# Designing a minibinder against ribonuclease VapC

The target was ribonuclease VapC from Actinomycetes, possibly a single domain of it.

Target sequence: MRLVLDASVLIAWLDPEDAHHEQVLHALNGAAREEWAISSLTLAEVMTRAAADEERFAALGEAIADLELVVLPVDDGDAESLARLRSVSGLRMPDCCVLLTASAHGGRILSTDAQLVRRAGDLGLDARLP

Starting minibinder sequence: METEEEKLRIARKLAKIQVKEFLSKNPNASFEEAYKILAPIFEEVGLDIDDKMPSSSRRQSFISGLR

In silico complex, binder last:
């Protein structure tokens, strides 16, 4: 079974001061036997938060690598699907990549973003708050 | 049905979650105290932690990387 994580979950896990830190840790602990996956755009979104500080960028990359995540690509074949997802959901493009990852590769979505979870549910995808 | 490599991946994931949570709640904890969390995790997935982390320095390096 695959668990698709969005940027909010990764950020909450990595930052002990994040309001959702404890809830996300608890949810991930219960899902350790599932394959954790992210879109490559989710990875880029998270890494962007540290791009101005080379030490933080390197440390973040190592922390993410230690999670044993499967990073799933977005390629030119996905363009039409992403456009349709953005049109029907109204979500930001990185969030649409999360929806695409779950729909194209299977799995359930974990996110602290209630709007993303609601829109995923409207599309028949399995998405949960931590 | 899990391979040894897959068991190690699961054990590392559990360790990253549980040891990180322990250190967050116990910031003055020693490496030895944090290591005691690792042994049951490896046992639960069917691995021998002494086989995978045979030296004190290897264990300390792993735990330090969780910060």
């Amino acid at each position: 079974m695959r668990l698709v994580l969005d940027a909010s979950v990764l950020i909450a896990w990595l930052d002990p001061e994040d309001a959702h830190h404890e809830q996300v840790l608890h949810a991930l602990n219960g899902a350790a036997r599932e394959e954790w996956a992210i879109s490559s755009l989710t990875l880029a979104e998270v890494m962007t938060r540290a791009a101005a500080d080379e030490e933080r960028f390197a440390a973040l990359g190592e922390a993410i690598a230690d999670l044993e995540l499967v990073v799933l690509p977005v390629d030119d074949g996905d363009a039409e699907s992403l456009a349709r997802l953005r049109s029907v959901s109204g979500l930001r493009m990185p969030d649409c990549c999360v929806l695409l990852t779950a729909s194209a590769h299977g799995g359930r979505i974990l996110s602290t973003d209630a709007q993303l979870v609601r829109r995923a549910g409207d599309l028949g995808l399995d998405a949960r708050l931590p | 049905m899990e391979t040894e490599e897959e068991k190690l991946r699961i054990a590392r994931k559990l360790a990253k979650i549980q040891v990180k949570e322990f250190l967050s709640k116990n910031p003055n904890a020693s490496f030895e105290e944090a290591y005691k969390i690792l042994a049951p995790i490896f046992e639960e997935v069917g691995l021998d932690i002494d086989d995978k982390m045979p030296s004190s320095s290897r264990r300390q390096s792993f735990i330090s990387g969780l910060r």

All structures and effects described here are predictions from a structural model, plausible but untested by experiment.

## Candidate 1

Mutating Lys20 to Leu in the binder's first helix was predicted to leave binding essentially unchanged. The starting design had no reliable placement on the target, and exchanging a charged side chain for a hydrophobic one did not give it one. The mutation was dropped.

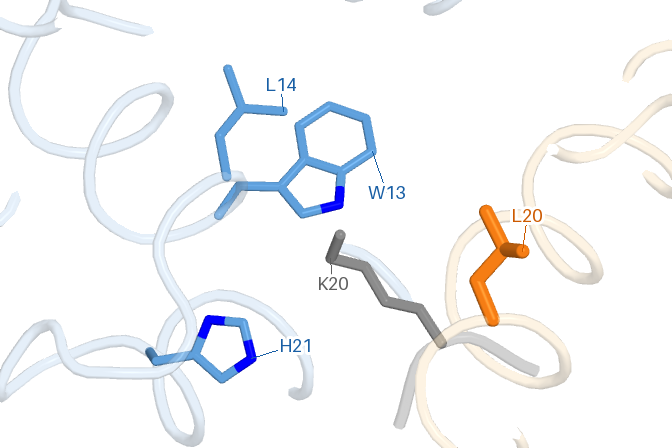
Lys20 to Leu near the target's Trp13, Leu14 and His21, with the old side chain gray, the new one orange and target residues blue. Each close-up shows one of several predicted models, with close polar atoms joined by dashes; only those that persist from model to model count as bonds in the text.

## Candidate 2

Lys16 to Arg, a turn earlier on that helix, made no appreciable difference to predicted binding. The positive charge was preserved and the binder's position remained uncertain, so the starting design was kept.

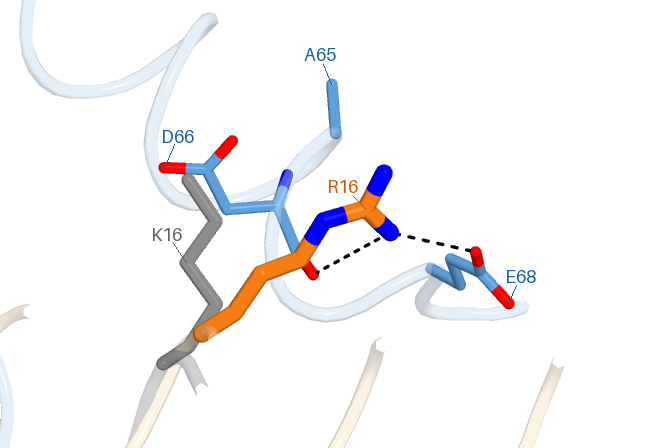
Lys16 to Arg beside the target's Ala65, Asp66 and Glu68.

## Candidate 3

Ile10 to Thr, also in the first helix, was predicted to strengthen binding greatly. The binder now docked convincingly, with Thr10 against Ala32 and Arg33 in a target loop. Threonine is branched like isoleucine but smaller and more polar, which may suit a close approach to this loop. This became the best design so far.

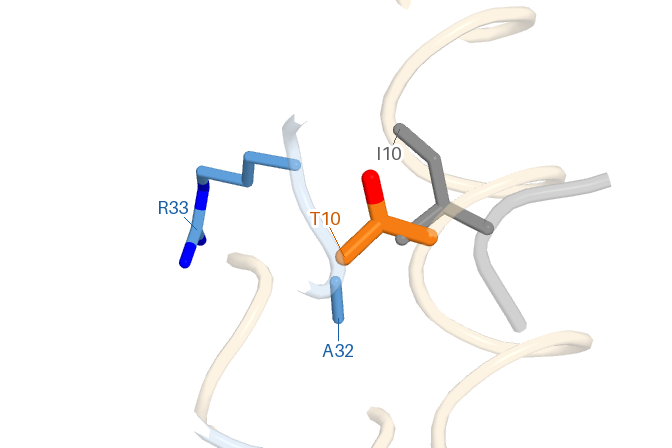
Ile10 to Thr beside the target's Ala32 and Arg33.

## Candidate 4

Lys13 to Arg, Lys16 to Gln and Lys20 to Arg in the first helix, with Phe62 to Tyr in the third, were predicted to strengthen binding.

The binder's Lys13 had hydrogen-bonded to the backbone of the target's Ala32 and Glu34. Arg13 kept those bonds, added bonds to the backbone of Leu67 and Glu68, and packed against Trp36 and Leu67. Arginine's broad guanidinium group can donate to several carbonyls at once, which probably let it bridge these two stretches of the target.

Gln16 replaced lysine's salt bridge to the target's Asp66 with a hydrogen bond, lay against Trp13, Asp66 and Leu67, and bonded to Trp13 through its own backbone. Position 20 also gave up a salt bridge to Asp66, and Arg20 only grazed the target, as did Tyr62. No single mutation could be credited, and all four were carried forward.

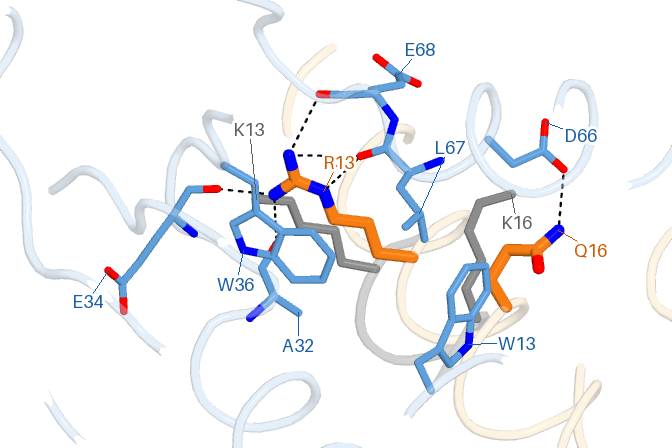
Lys13 to Arg and Lys16 to Gln among the target's Trp13, Ala32, Glu34, Trp36, Asp66, Leu67 and Glu68.

## Candidate 5

Asp51 to Lys and Pro54 to Thr, both in a binder loop, were predicted to weaken binding. Neither position had lasting contact with the target before or after, so the contacts did not explain the loss. The pair was discarded.

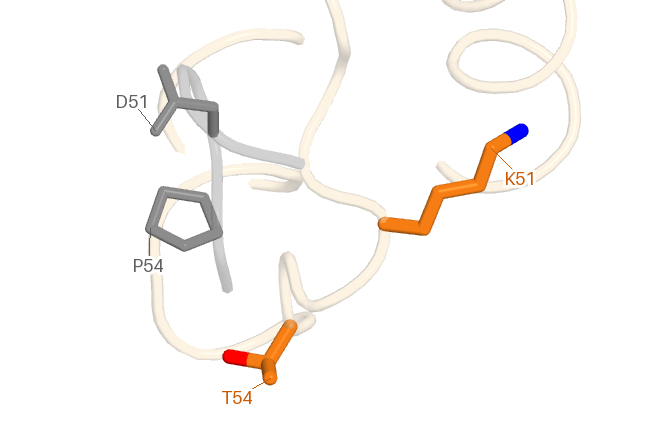
Asp51 to Lys and Pro54 to Thr, with the old binder overlaid on the new pose and no target residue close enough to show.

## Candidate 6

Predicted binding weakened sharply with Arg13 to Leu and Tyr62 to Leu. Leu13 still rested on the target's Trp36, but its hydrocarbon side chain could make none of arginine's bonds to the target backbone. Leu62 lost the faint contact with Asp66, and the binder's Gln16 lost its bonds to Trp13 and Asp66. Removing arginine was the likelier cause, though it was not isolated. Neither mutation was kept.

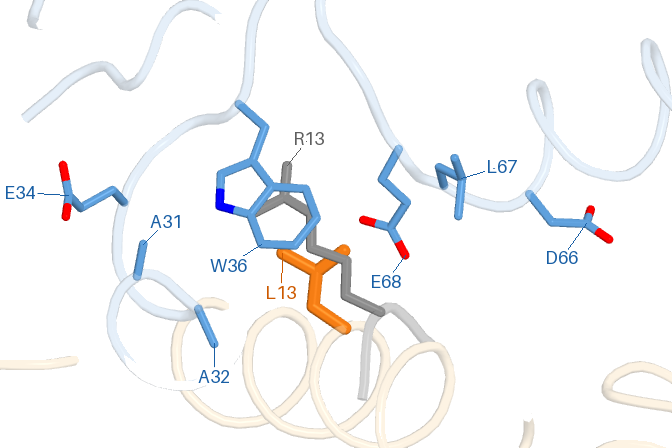
Arg13 to Leu near the target's Ala32, Glu34, Trp36, Leu67 and Glu68.

## Candidate 7

Glu2 to Met near the binder's N terminus, with Arg20 to Asn, Glu21 to Ser and Ser24 to Ile in the first helix, was predicted to weaken binding greatly. Met2 touched the target's Arg33 but could not replace glutamate's salt bridge to it. Ser21 kept the hydrogen bond to the target's His21 and removed a negative charge near Glu22, while Asn20 packed against Trp13 and Ile24 against Pro16.

However, the binder's Gln16 again lost its hydrogen bonds. The added packing apparently did not make up for the missing polar contacts, and the set was rejected.

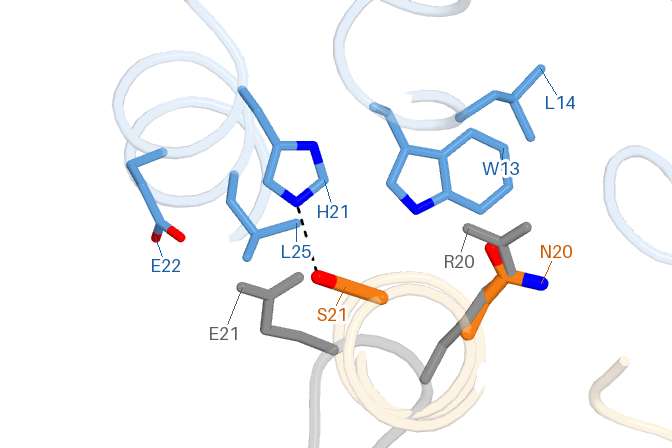
Glu21 to Ser and Arg20 to Asn near the target's Trp13, His21, Glu22 and Leu25.

## Candidate 8

A large loss of predicted binding followed Arg13 to Lys, Ile17 to Phe, Gln18 to Glu and Arg20 to Pro, and the binder could no longer be placed reliably. Its Ile17 had packed against the target's Leu25, Leu28 and Asn29, and Gln18 had hydrogen-bonded to Asn29. Phenylalanine may have been too bulky, or proline may have distorted the helix. Lys13 had allowed docking earlier, so it was probably not the sole cause. All four were dropped.

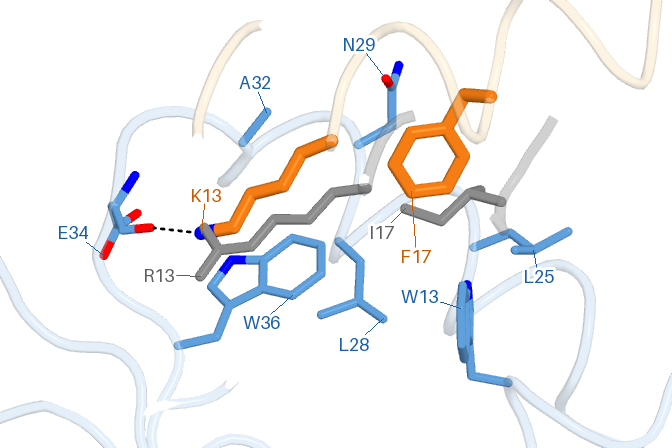
Arg13 to Lys and Ile17 to Phe near the target's Leu25, Leu28, Asn29, Ala32, Glu34 and Trp36.

## Candidate 9

Arg13 to Leu with Ile17 to Gln was predicted to weaken binding severely, leaving no dependable docked structure. The pair removed the hydrogen-bond donors at binder position 13 and put a polar amide where isoleucine had met the target's Leu25 and Leu28. The earlier Leu13 candidate had still docked, hinting that Gln17 added harm. Both were discarded.

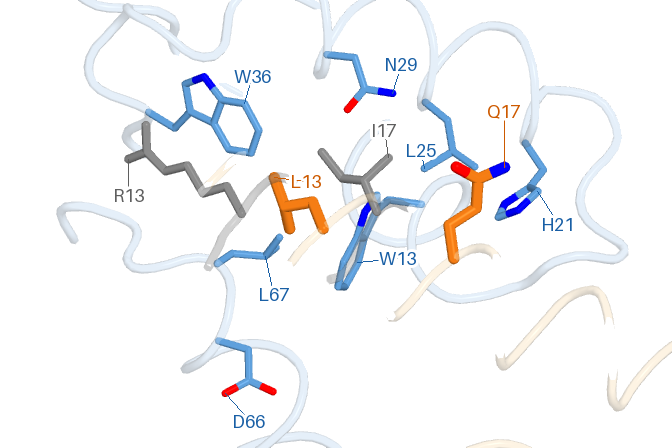
Arg13 to Leu and Ile17 to Gln near the target's Trp13, Leu25, Asn29, Trp36 and Leu67.

## Candidate 10

On its own, Arg9 to Tyr in the first helix was predicted to weaken binding greatly. Arginine had hydrogen-bonded to the backbone of the target's Arg33 and lain against Glu68. Tyrosine kept only the packing. The lost bond, and perhaps the lost positive charge near an acidic residue, probably accounted for the drop. Arg9 stayed.

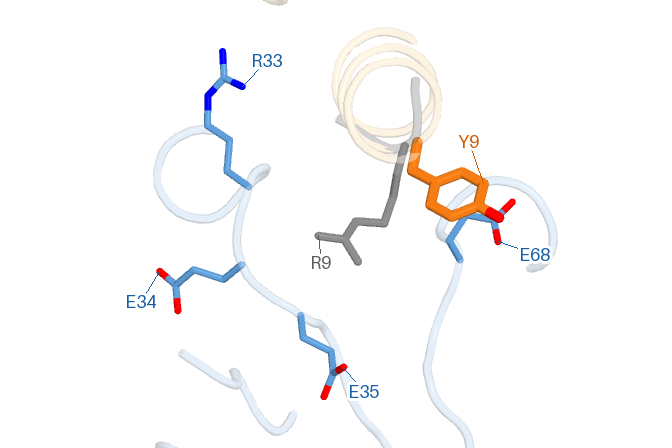
Arg9 to Tyr near the target's Arg33, Glu34, Glu35 and Glu68.

## Candidate 11

Arg13 to His, together with Val45 to Tyr in the second helix, was predicted to weaken binding. His13 still bonded to the backbone of the target's Ala32 and Glu34, but not to Leu67 or Glu68, perhaps because it was too short. Tyr45 lost valine's light contact with Arg33. The binder shifted, and both its Arg9 packing and its Arg12 salt bridge with the target's Glu68 disappeared. The pair was not retained.

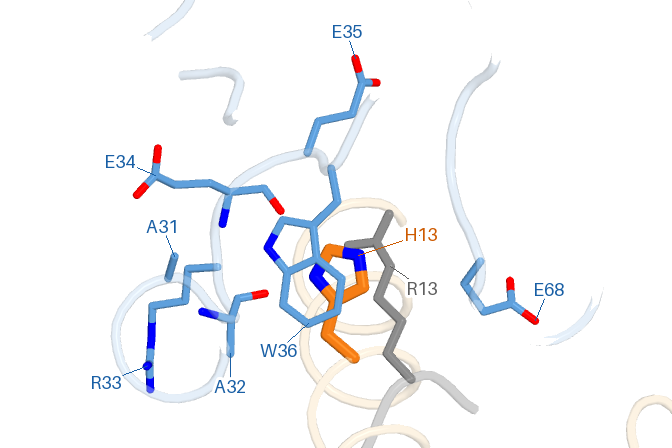
Arg13 to His near the target's Ala32, Glu34, Glu35, Trp36 and Glu68.

## Candidate 12

Weaker binding was predicted for Gln16 to Ile. Isoleucine packed against the same target residues, Trp13, Asp66 and Leu67, but the side-chain bond to Asp66 and the bond from the binder's backbone to Trp13 were gone. This single mutation suggested that the site rewarded hydrogen bonding as well as packing, and Gln16 was kept.

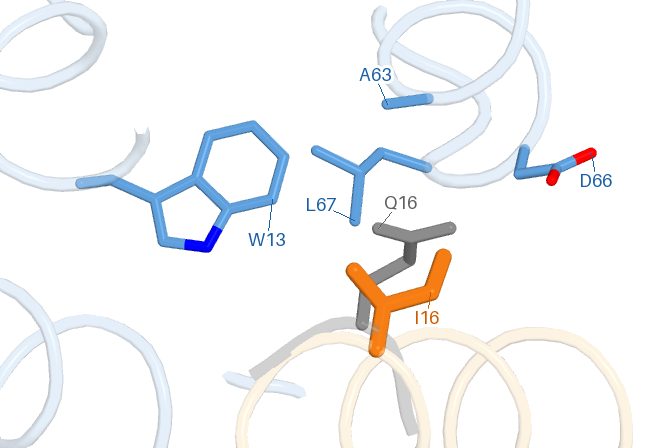
Gln16 to Ile among the target's Trp13, Ala63, Asp66 and Leu67.

## Candidate 13

Gln16 to Ser and Arg20 to Leu were predicted to weaken binding substantially, and the binder's placement became uncertain. Serine is polar but was probably too short to reproduce glutamine's packing and its bond to the target's Asp66. Arg20 had only brushed the target's Trp13 and Leu14, although its replacement could also have contributed. Both were rejected.

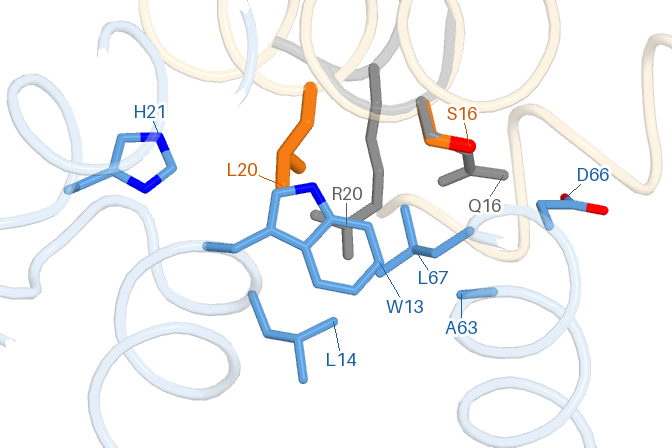
Gln16 to Ser and Arg20 to Leu near the target's Trp13, Leu14, Asp66 and Leu67.

## Candidate 14

Arg9 to Phe greatly weakened predicted binding. Like tyrosine, phenylalanine lay against the target's Glu68 without bonding to the backbone of Arg33. Other binder contacts also vanished: Thr10 with Arg33, Arg12 with Glu68, and Leu14 with Asn29. Arg9 therefore seemed to help seat this part of the helix, and it was retained.

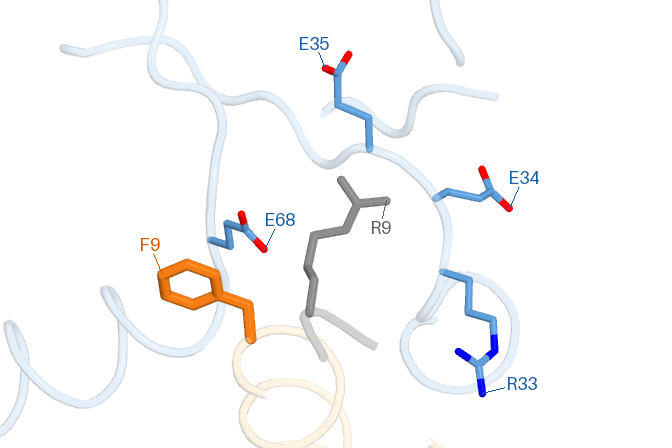
Arg9 to Phe near the target's Arg33, Glu34, Glu35 and Glu68.

## Candidate 15

Thr10 to Gln and Ser24 to Val were predicted to weaken binding markedly, with no trustworthy docking left. The binder's Thr10 had sat against the target's Ala32 and Arg33, whereas Ser24 had only skimmed Pro16. Glutamine and the original isoleucine are both larger than threonine, suggesting limited room at position 10, though Val24 could not be ruled out. The pair was dropped.

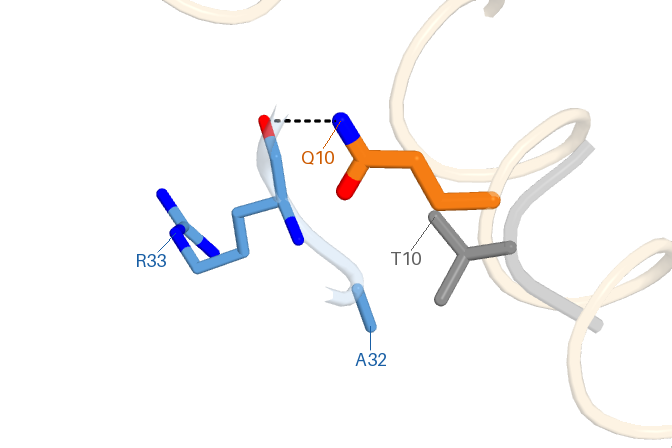
Thr10 to Gln beside the target's Ala32 and Arg33.

## Candidate 16

Ile17 to Val and Lys25 to Glu in the first helix, with Glu44 to Lys and Val45 to Pro in the second, were predicted to weaken binding greatly. No reliable complex emerged. Valine offered less surface to the target's Leu25 and Leu28, and Glu25 put a negative charge where lysine had formed a salt bridge with the target's Glu22. Positions 44 and 45 had been only lightly in contact with Arg33, but proline could have disrupted their helix. These causes could not be separated, and none of the mutations was kept.

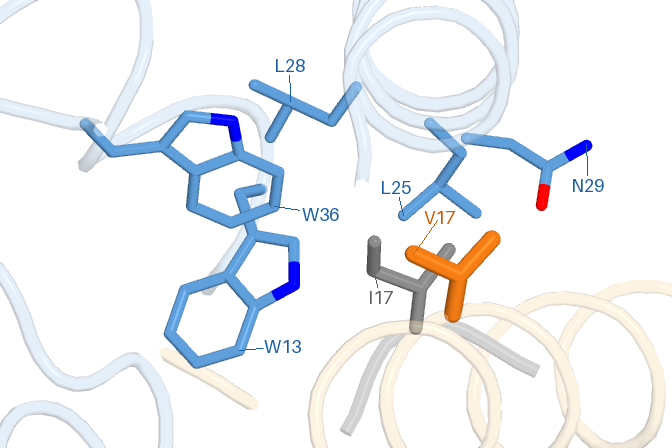
Ile17 to Val near the target's Trp13, Leu25, Leu28, Asn29 and Trp36.

## Candidate 17

Asp50 to Glu and Lys52 to Val, in a binder loop, were predicted to strengthen binding greatly. Neither position made sustained contact with the target before or after. Elsewhere, the binder's Tyr62 gained a hydrogen bond to the target's Asp66, and Arg20 settled against Trp13. The effect was presumably indirect, perhaps through the positioning of the third helix. This became the best design so far.

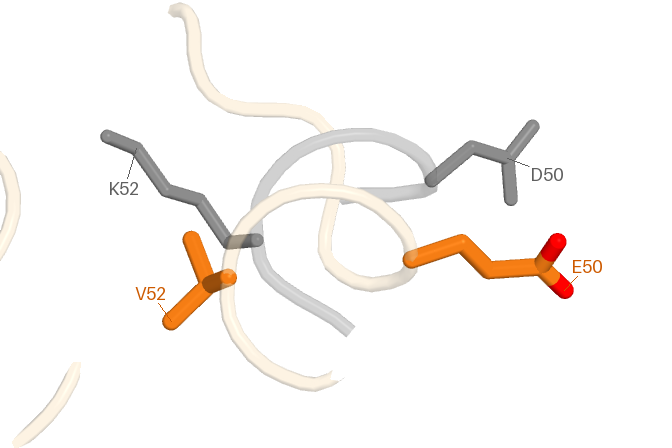
Asp50 to Glu and Lys52 to Val, with no target residue close enough to show.

## Candidate 18

Stronger binding was predicted for Ile37 to Leu and Pro40 to Ser in the second helix. Neither position engaged the target, and the binder's Arg20 lost its packing against the target's Trp13, so the contacts did not explain the gain. Removing a proline and a beta-branched residue may have steadied the helix. Both mutations were carried forward.

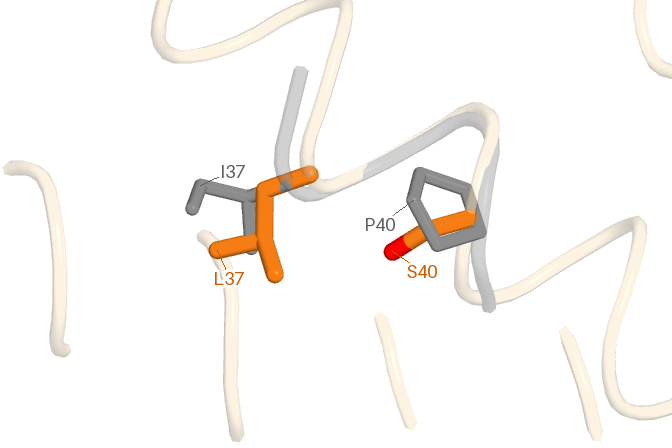
Ile37 to Leu and Pro40 to Ser, with no target residue near enough to draw.

## Candidate 19

Glu44 to Asp was predicted to leave binding about the same. The shorter side chain kept the charge but lost a marginal contact with the target's Arg33, which apparently mattered little. Glu44 was kept.

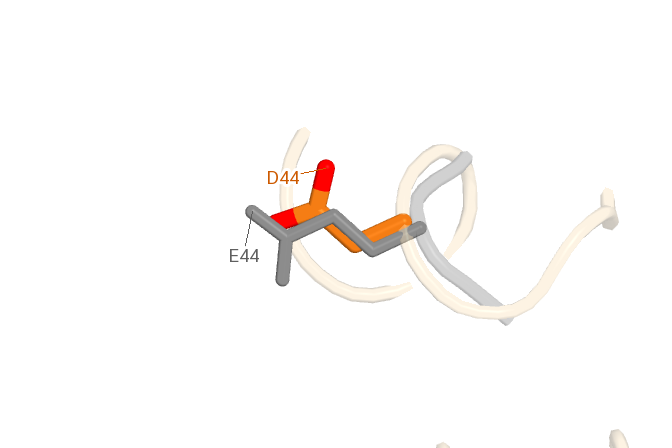
Glu44 to Asp, with no target residue close enough to show.

## The final design and what the target favors

Candidate 18 was the best overall, with a confidently modelled interface and far stronger predicted binding than the start. It carried Thr10, Arg13, Gln16, Arg20, Leu37, Ser40, Glu50, Val52 and Tyr62 as its mutations.

Final sequence: METEEEKLRTARRLAQIQVREFLSKNPNASFEEAYKLLASIFEEVGLDIEDVMPSSSRRQSYISGLR

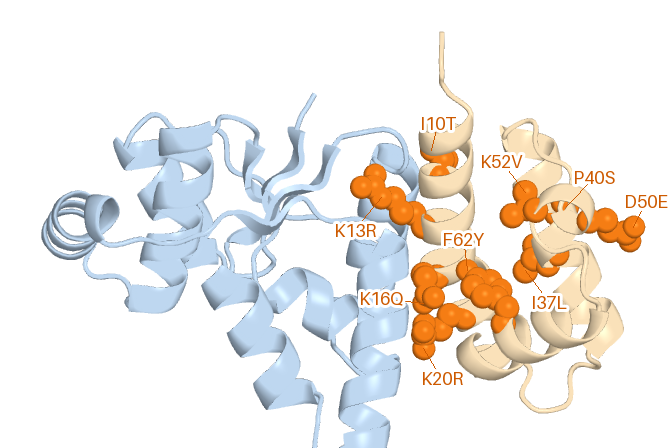
The final complex, with the target pale blue, the binder pale orange and side chains that differ from the start as orange spheres.

The predictions favored an interface carried by the binder's first helix. Single mutations supported arginine at position 9, bonding to the target's Arg33 backbone, a small threonine at 10, against Ala32 and Arg33, and glutamine at 16, bonding to Asp66 and packing against Trp13 and Leu67. Combined mutations pointed to arginine at 13, bridging the target backbone from Ala32 and Glu34 to Leu67 and Glu68, and hydrophobic isoleucine at 17, against Leu25 and Leu28.

Around this core, the binder's Glu2, Arg12 and Lys25 formed salt bridges with the target's Arg33, Glu68 and Glu22, respectively. Likewise, the binder's Gln18, Glu21 and Tyr62 hydrogen-bonded to the target's Asn29, His21 and Asp66, and its Leu14 packed against Asn29 and Ala32. None of these was tested alone. Away from the interface, the Glu50 and Val52 pair and the Leu37 and Ser40 pair were also favored.

The predictions argued against aromatic rings at binder position 9 and against trading the hydrogen bonds at 13 or 16 for hydrophobic packing. More tentatively, they disfavored larger side chains at 10, changes of size or polarity at 17, and new prolines within helices.